Designing a minibinder against a Bacillus group-specific protein

A binder for this site on a Bacillus group-specific protein had to meet two chemical demands at once. One part of the surface was a helix with leucines set among charged side chains, and the other was a loop with aromatic rings beside exposed backbone groups. Covering the nonpolar atoms risked cutting their polar neighbours off from water without giving them new partners.

The target sequence, possibly one domain of the protein, was: MRSKEFVERLVYRGIECNVHKITSNEMNRKGFLTVTDAPVDVSLNHGFYVNTGAIKSCIDLYFKRKELELNQ

The starting minibinder of 84 residues was: SALLAFERLLAEDPELRGFVEEVADMEPEDINSPEKTSELIRSLARVSPRLLEAIRAEVSDGDFEDWANAYLNEGVAIIRRERQ

Modelled complex:
């Protein structure tokens, strides 16, 4: 059994997304984060994240990927 | 850079690619906790120690797990785009 709770709207480096916490077992209070409503090319939506820092690292990785694409 | 190494390894290393494809196929009920996500990150280190070494060379120790999580999600995203 799972629950999905909105946690926050995150804005980081101009990327906006909605962060949710997914919990699957009432005896286990820890859950993971997922994301909705991010721009599709950032590839955040429906991912599995240990914390908000991991979401920010994904955004940083998106920008690193864009830098590399400019060098092709 | 670690990103270039990752993309090359994902294209050329069947063990890394197979692992990332397996994660991309997981049902939401298979990934149900930070502990499970951390277990997947440790499995990534096992299947691609070179990727994890490259990540460690680029990021501070405190950020390592966050960046390993990010690379796993990037790999899953790449696989999903290829399947469209």
């Amino acid at each position: 059994m799972r629950s999905k709770e909105f946690v926050e709207r995150l804005v980081y480096r101009g990327i906006e997304c909605n962060v949710h916490k997914i919990t699957s077992n009432e005896m286990n209070r820890k859950g993971f984060l997922t994301v909705t409503d991010a721009p599709v090319d950032v590839s955040l939506n429906h991912g599995f994240y240990v914390n908000t820092g991991a979401i920010k690292s994904c955004i940083d990785l998106y920008f690193k990927r864009k830098e590399l694409e400019l060098n092709q | 850079s670690a990103l270039l190494a990752f993309e090359r390894l994902l294209a050329e290393d069947p063990e890394l690619r197979g692992f990332v494809e397996e994660v991309a196929d997981m049902e939401p009920e298979d990934i149900n906790s930070p502990e499970k996500t951390s277990e997947l990150i440790r499995s990534l280190a096992r299947v691609s120690p070179r990727l994890l070494e490259a990540i460690r060379a680029e990021v501070s120790d405190g950020d390592f797990e966050d960046w390993a999580n990010a690379y796993l999600n990037e790999g899953v995203a790449i696989i999903r785009r290829e399947r469209q």

All structures and binding effects described here were computed, and none was measured in an experiment.

In the starting model, binder helix 6 lay across both surfaces. Its Trp67, Ala70, Tyr71 and Glu74 met the target helix around Ser57 and Leu61, while its Asp66, Asn69 and Asn73 hydrogen-bonded to the target loop between Phe48 and Asn51. Binder helix 1 covered target Leu68 with Leu3 and Leu4. Each new design was made from, and compared with, the best so far, called the baseline.

N32D, in binder helix 3, ranked about the same as the baseline and was not kept. The asparagine had only grazed target Lys30 and Phe32, whereas the aspartate made a backbone hydrogen bond with target Ser24. Neither that bond nor some new packing elsewhere brought a net benefit.

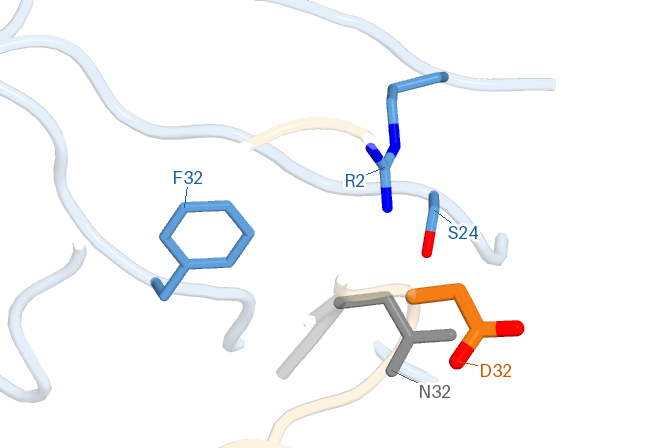
N32D is shown near target Arg2, Ser24 and Phe32, with the old side chain gray, the new one orange and target residues blue. The close-ups each come from a single predicted structure, whose polar contacts are dashed; the discussion ignores those that don't recur across predictions.

D66F, in helix 6, was predicted to weaken binding and was dropped. Asp66 had hydrogen-bonded to target Asn51 and rested against Gly53 and Ala54. Phenylalanine touched the same residues but could not supply the bond, and binder Trp67 also lost its bond to target Ser57. Extra nonpolar surface seemed a poor exchange for these polar interactions.

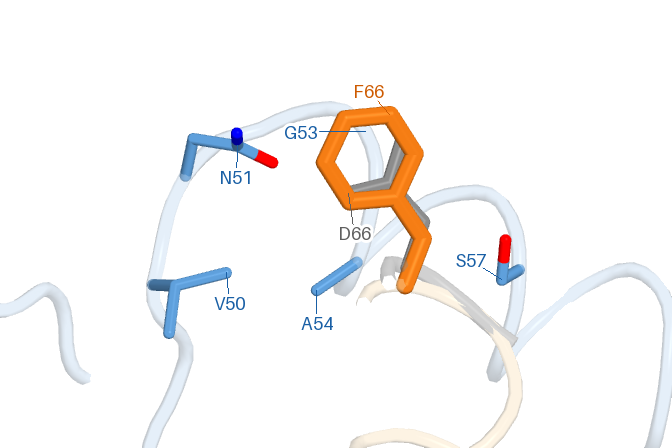
D66F is shown with target Val50, Asn51, Gly53, Ala54 and Ser57.

S33Q/D66N ranked better and became the baseline. In the binder loop, Ser33 had brushed target Phe32, and the longer glutamine reached target Phe48. Asn66 preserved the bond to target Asn51 and the fit against Gly53 and Ala54. A neutral amide costs less to remove from water than a carboxylate, which may have helped, but the contributions of the two changes could not be separated.

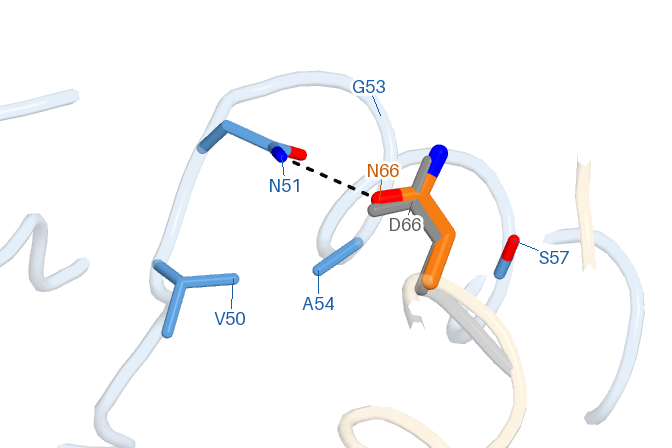
D66N is shown with target Val50, Asn51, Gly53, Ala54 and Ser57.

D30E, in helix 3, was superior by the score and was carried forward. Neither acid made steady contact with the target. Binder Glu65 gained packing against target Val50, but the contacts offered no clear explanation for the improvement.

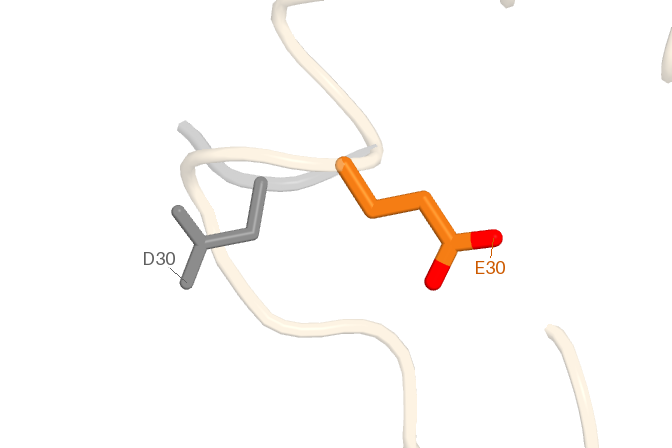
D30E is shown with the old binder laid onto the new pose and no target residue close enough to draw.

Q33A ranked worse, so glutamine stayed. In this baseline, Gln33 only skimmed target Ser24, and alanine was similarly marginal against target Arg2 and Phe32. Nearby binder residues rearranged: Ile31, Asn32 and Glu35 lost packing on target Phe32, Arg2 and Lys30, respectively, while Pro34 settled against target Lys30 and Gly31. Glutamine may therefore have mattered through the shape of its loop.

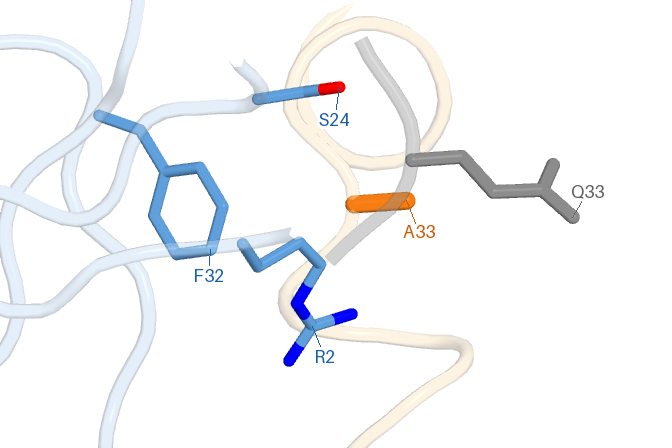
Q33A is shown with target Arg2, Ser24 and Phe32.

T37Y/R81T was predicted to impair binding and was discarded. Thr37, in helix 4, had touched target Phe48 and Val50, but tyrosine retained only Phe48, and neighbouring contacts shifted. In helix 6, threonine lost the hydrogen bond from Arg81 to target Ser43. The ring may have fitted poorly where a small branched side chain had sat, though this pair alone could not assign the loss.

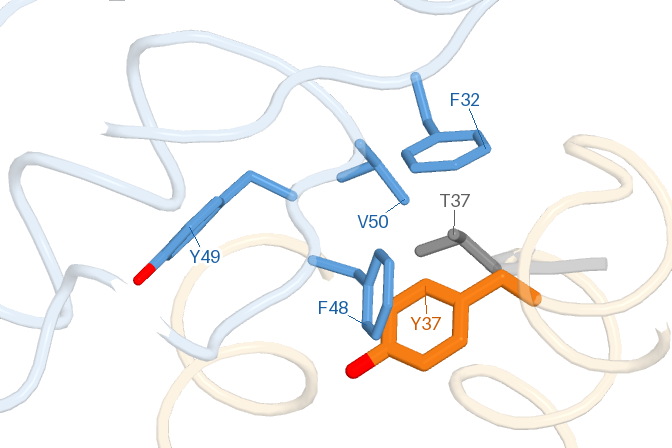
T37Y is shown with target Phe32, Phe48, Tyr49 and Val50.

R81E left the ranking essentially unchanged and was not adopted. Glutamate reversed the charge and gave up the bond to target Ser43 without finding another partner. That bond appeared dispensable, making T37Y the likelier cause of the preceding loss.

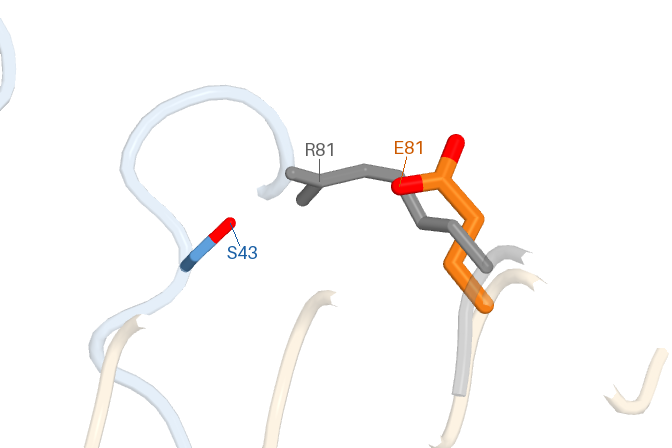
R81E is shown with target Ser43.

Q33A/W67R ranked far worse and was rejected. No reliable placement of the binder emerged, so new contacts could not be read. Trp67 had hydrogen-bonded to target Ser57 and spread across Asp60, Leu61 and Lys64. Arginine lacks that broad ring and would bring positive charge near the target lysine. This plausibly deepened the loss already seen with Q33A alone.

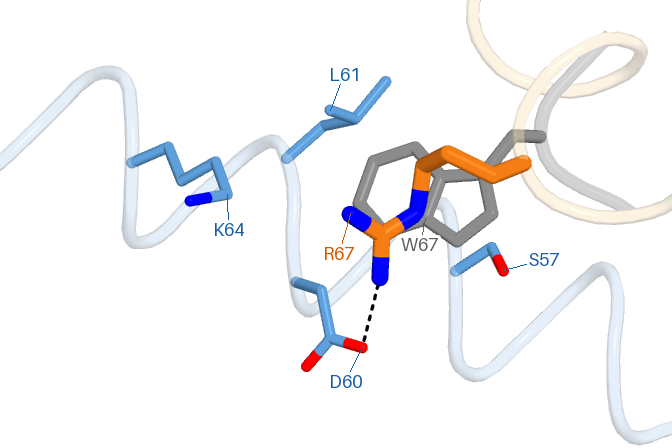
W67R is shown with target Ser57, Asp60, Leu61 and Lys64.

Y71M/L72Q, in helix 6, was far inferior by the score, and the baseline stood. Tyr71 had rested on target Leu61 and Leu72 on target Phe48, but the variant's position was uncertain. Replacing a rigid ring with a flexible chain, and a leucine with a polar amide, may have loosened the nonpolar packing on both target surfaces.

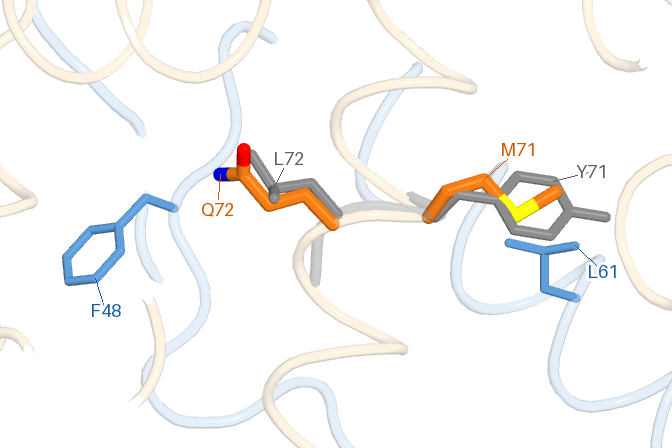
Y71M/L72Q is shown with target Phe48 and Leu61.

With E65I, also in helix 6, predicted binding was about the same, and glutamate was retained. Binder Glu65 had packed against target Val50, which isoleucine scarcely reached. Greater hydrophobicity apparently offered little without a close fit.

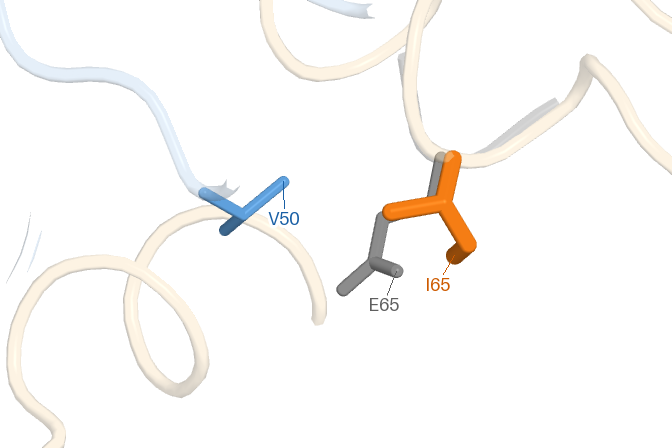
E65I is shown with target Val50.

L72P was predicted to weaken binding greatly and was dropped. Leucine had contacted target Phe48, whereas the proline variant gave no trustworthy complex. Proline lacks the backbone hydrogen needed for regular helical bonding, so it probably distorted the main binding helix as well as removing the leucine contact.

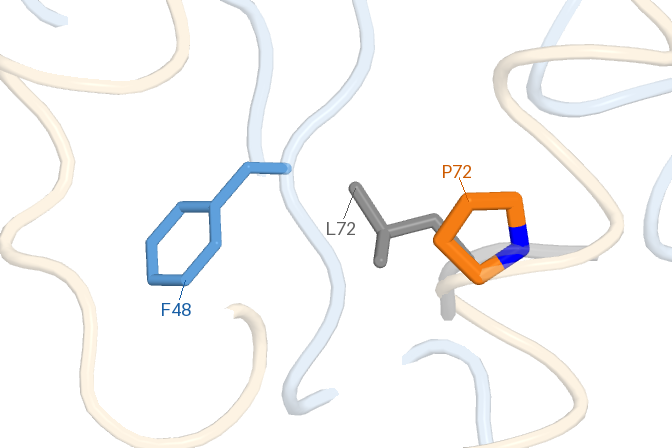
L72P is shown with target Phe48.

N66W/N73Y ranked far worse and was not kept. Asn66 had bonded to target Asn51, while Asn73 had bonded to the backbone of target Phe48 and leaned on Tyr49. The variant could not be placed with confidence. Large rings probably could not reproduce the close polar fit of the amides, although either change might have dominated.

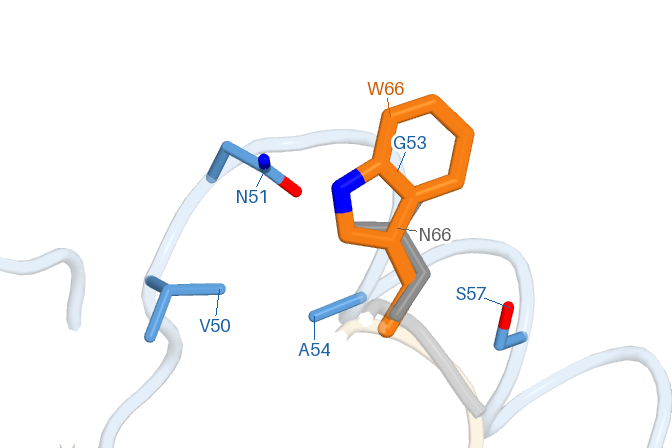
N66W is shown with target Val50, Asn51, Gly53, Ala54 and Ser57.

R81N was level with the baseline by the score and was set aside. The shorter asparagine lost the bond to target Ser43, just as glutamate had. Water may have readily replaced this interaction near the end of the binder helix.

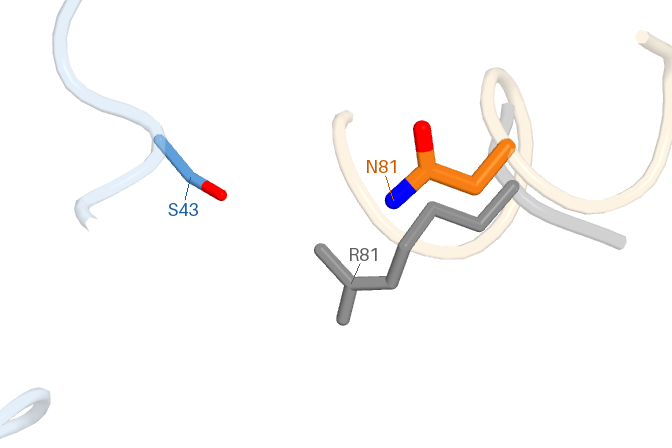
R81N is shown with target Ser43.

P34E/Y71E was predicted to impair binding severely and was discarded. Binder Pro34 had lightly touched target Ser24 and Asn25, and its replacement formed a salt bridge with target Lys30 as the whole binder shifted. Glu71 still met target Leu61, but put a charge where an aromatic ring had been. That mismatch, or the loss of proline's restraint on the loop, may have outweighed the new bridge.

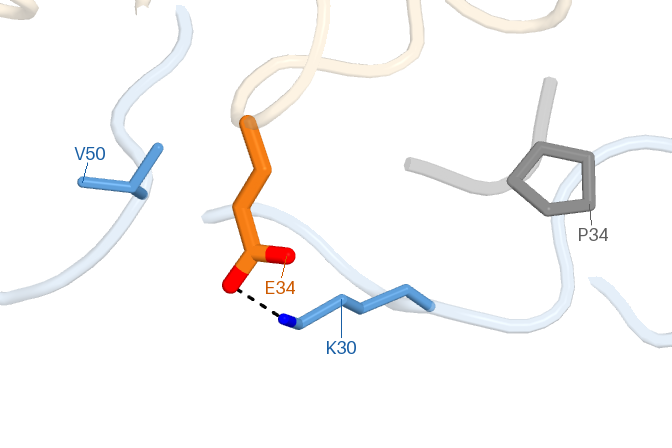
P34E is shown with target Lys30 and Val50, with the old binder laid onto the new pose.

E74Y, in helix 6, was predicted to strengthen binding and entered the baseline. Glu74 had lain against target Leu61 while forming a salt bridge with target Arg65. Tyrosine kept the leucine contact and gave up the bridge, and binder Leu3 ceased packing on that same leucine. An aromatic ring was probably a better cover for this nonpolar patch than an acid.

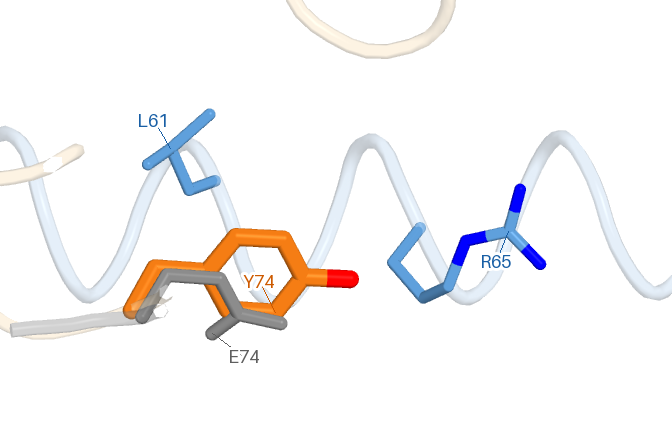
E74Y is shown with target Leu61 and Arg65.

N73K proved far inferior by the score, so asparagine remained. Lysine touched target Tyr49 and Cys58 but lost the hydrogen bond to the backbone of target Phe48. Other losses included the salt bridge from binder Glu7 to target Arg65. As a single change, this suggested that the short amide helped position the binder in a way that a long, charged chain could not.

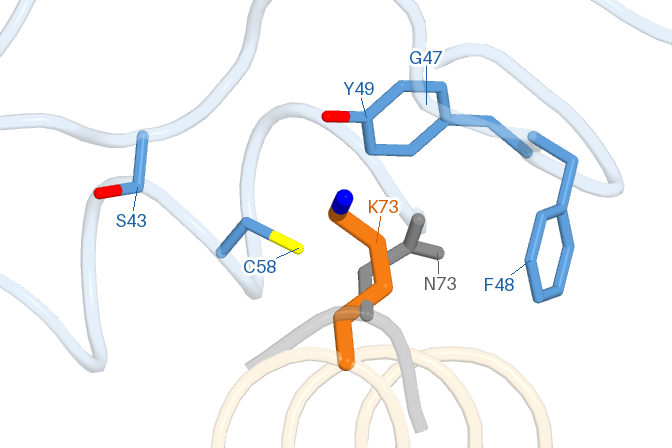
N73K is shown with target Ser43, Gly47, Phe48, Tyr49 and Cys58.

Q33A/L40F ranked far worse and was rejected. Neither Gln33 nor Leu40, in helix 4, steadily touched the target in this baseline, and the variant had no dependable placement, so contacts did not explain the result. Phenylalanine may have disturbed the binder's own packing, adding to the cost of Q33A.

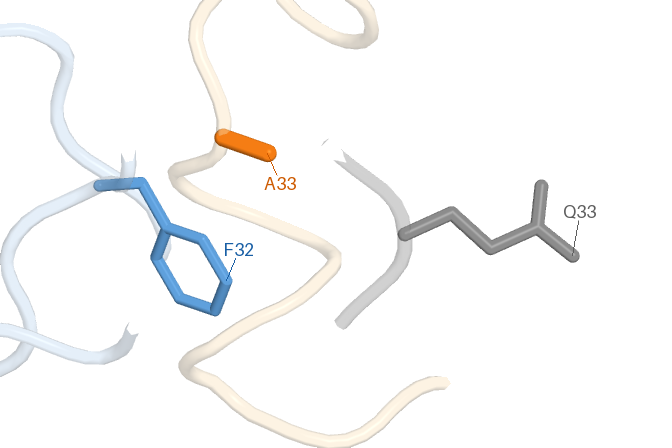
Q33A is shown with target Phe32, with the variant laid onto the earlier design's pose.

N32E made no appreciable difference to predicted binding and was not carried forward. Binder Asn32 had packed against target Arg2 and Phe32. Glutamate formed a salt bridge with that arginine and touched target Ile22 and Phe32, while binder Ile31 lost its contact with the latter. As with aspartate here, a new polar interaction brought no net gain.

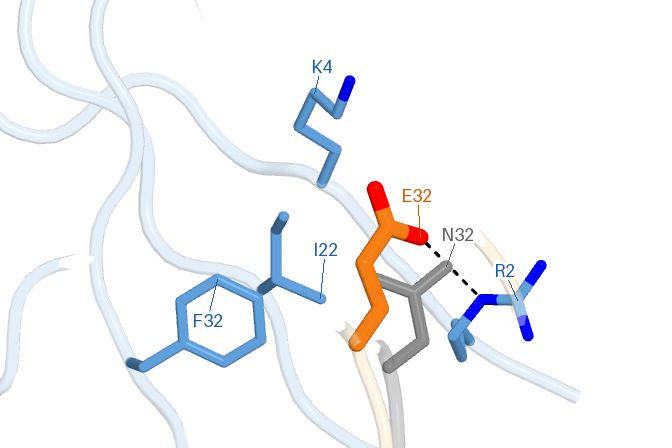
N32E is shown with target Arg2, Lys4, Ile22 and Phe32.

L3A, in helix 1, was inferior by the score, and leucine stayed. Leu3 had packed along target Lys64, Arg65 and Leu68, whereas alanine only grazed that helix. Binder Glu7 lost its bridge to target Arg65, and binder Trp67 its contact with target Lys64. Leucine's reach seemed to support both its own packing and that of its neighbours.

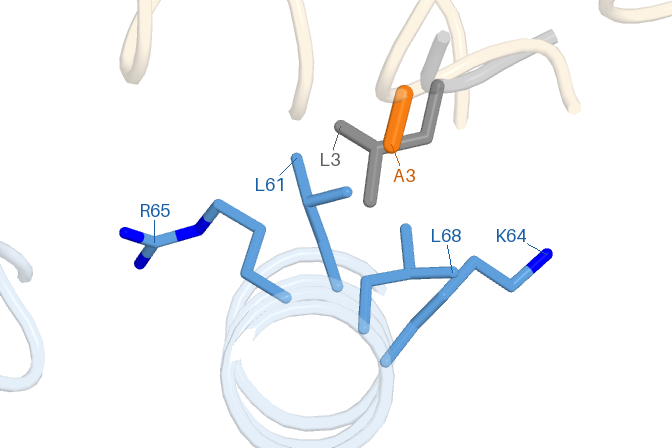
L3A is shown with target Leu61, Lys64, Arg65 and Leu68.

The best design overall carried D30E/S33Q/D66N/E74Y. It ranked far better than the start, and its interface was predicted with confidence.

Its sequence was: SALLAFERLLAEDPELRGFVEEVADMEPEEINQPEKTSELIRSLARVSPRLLEAIRAEVSDGDFENWANAYLNYGVAIIRRERQ

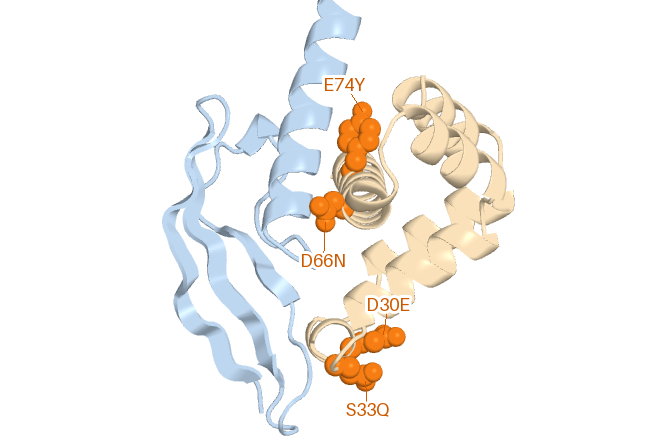
The final complex is shown with the target pale blue, the binder pale orange and side chains that differ from the start as orange spheres.

Against the target helix, the predictions favored substantial nonpolar side chains: tyrosine at binder position 74 over target Leu61, even at the cost of a salt bridge, and leucine at position 3 beside target Lys64, Arg65 and Leu68. Binder Trp67 and Tyr71 also appeared worth preserving, although each was changed only in pairs. Against the target loop, they favored compact hydrogen-bonding groups, with Asn66 facing target Asn51 and Asn73 facing the backbone of target Phe48. Binder Asn69 made similar backbone bonds but was never varied. Around this centre, they supported keeping binder Leu72 and probably Thr37 against target Phe48, along with Glu30 and Gln33, whose roles were less clear.

Binder positions 32, 65 and 81 tolerated the replacements tried, without gain. The predictions argued against bulky rings at 66, lysine at 73, alanine at 3 or 33, proline within helix 6 and, less certainly, charged side chains over target Leu61.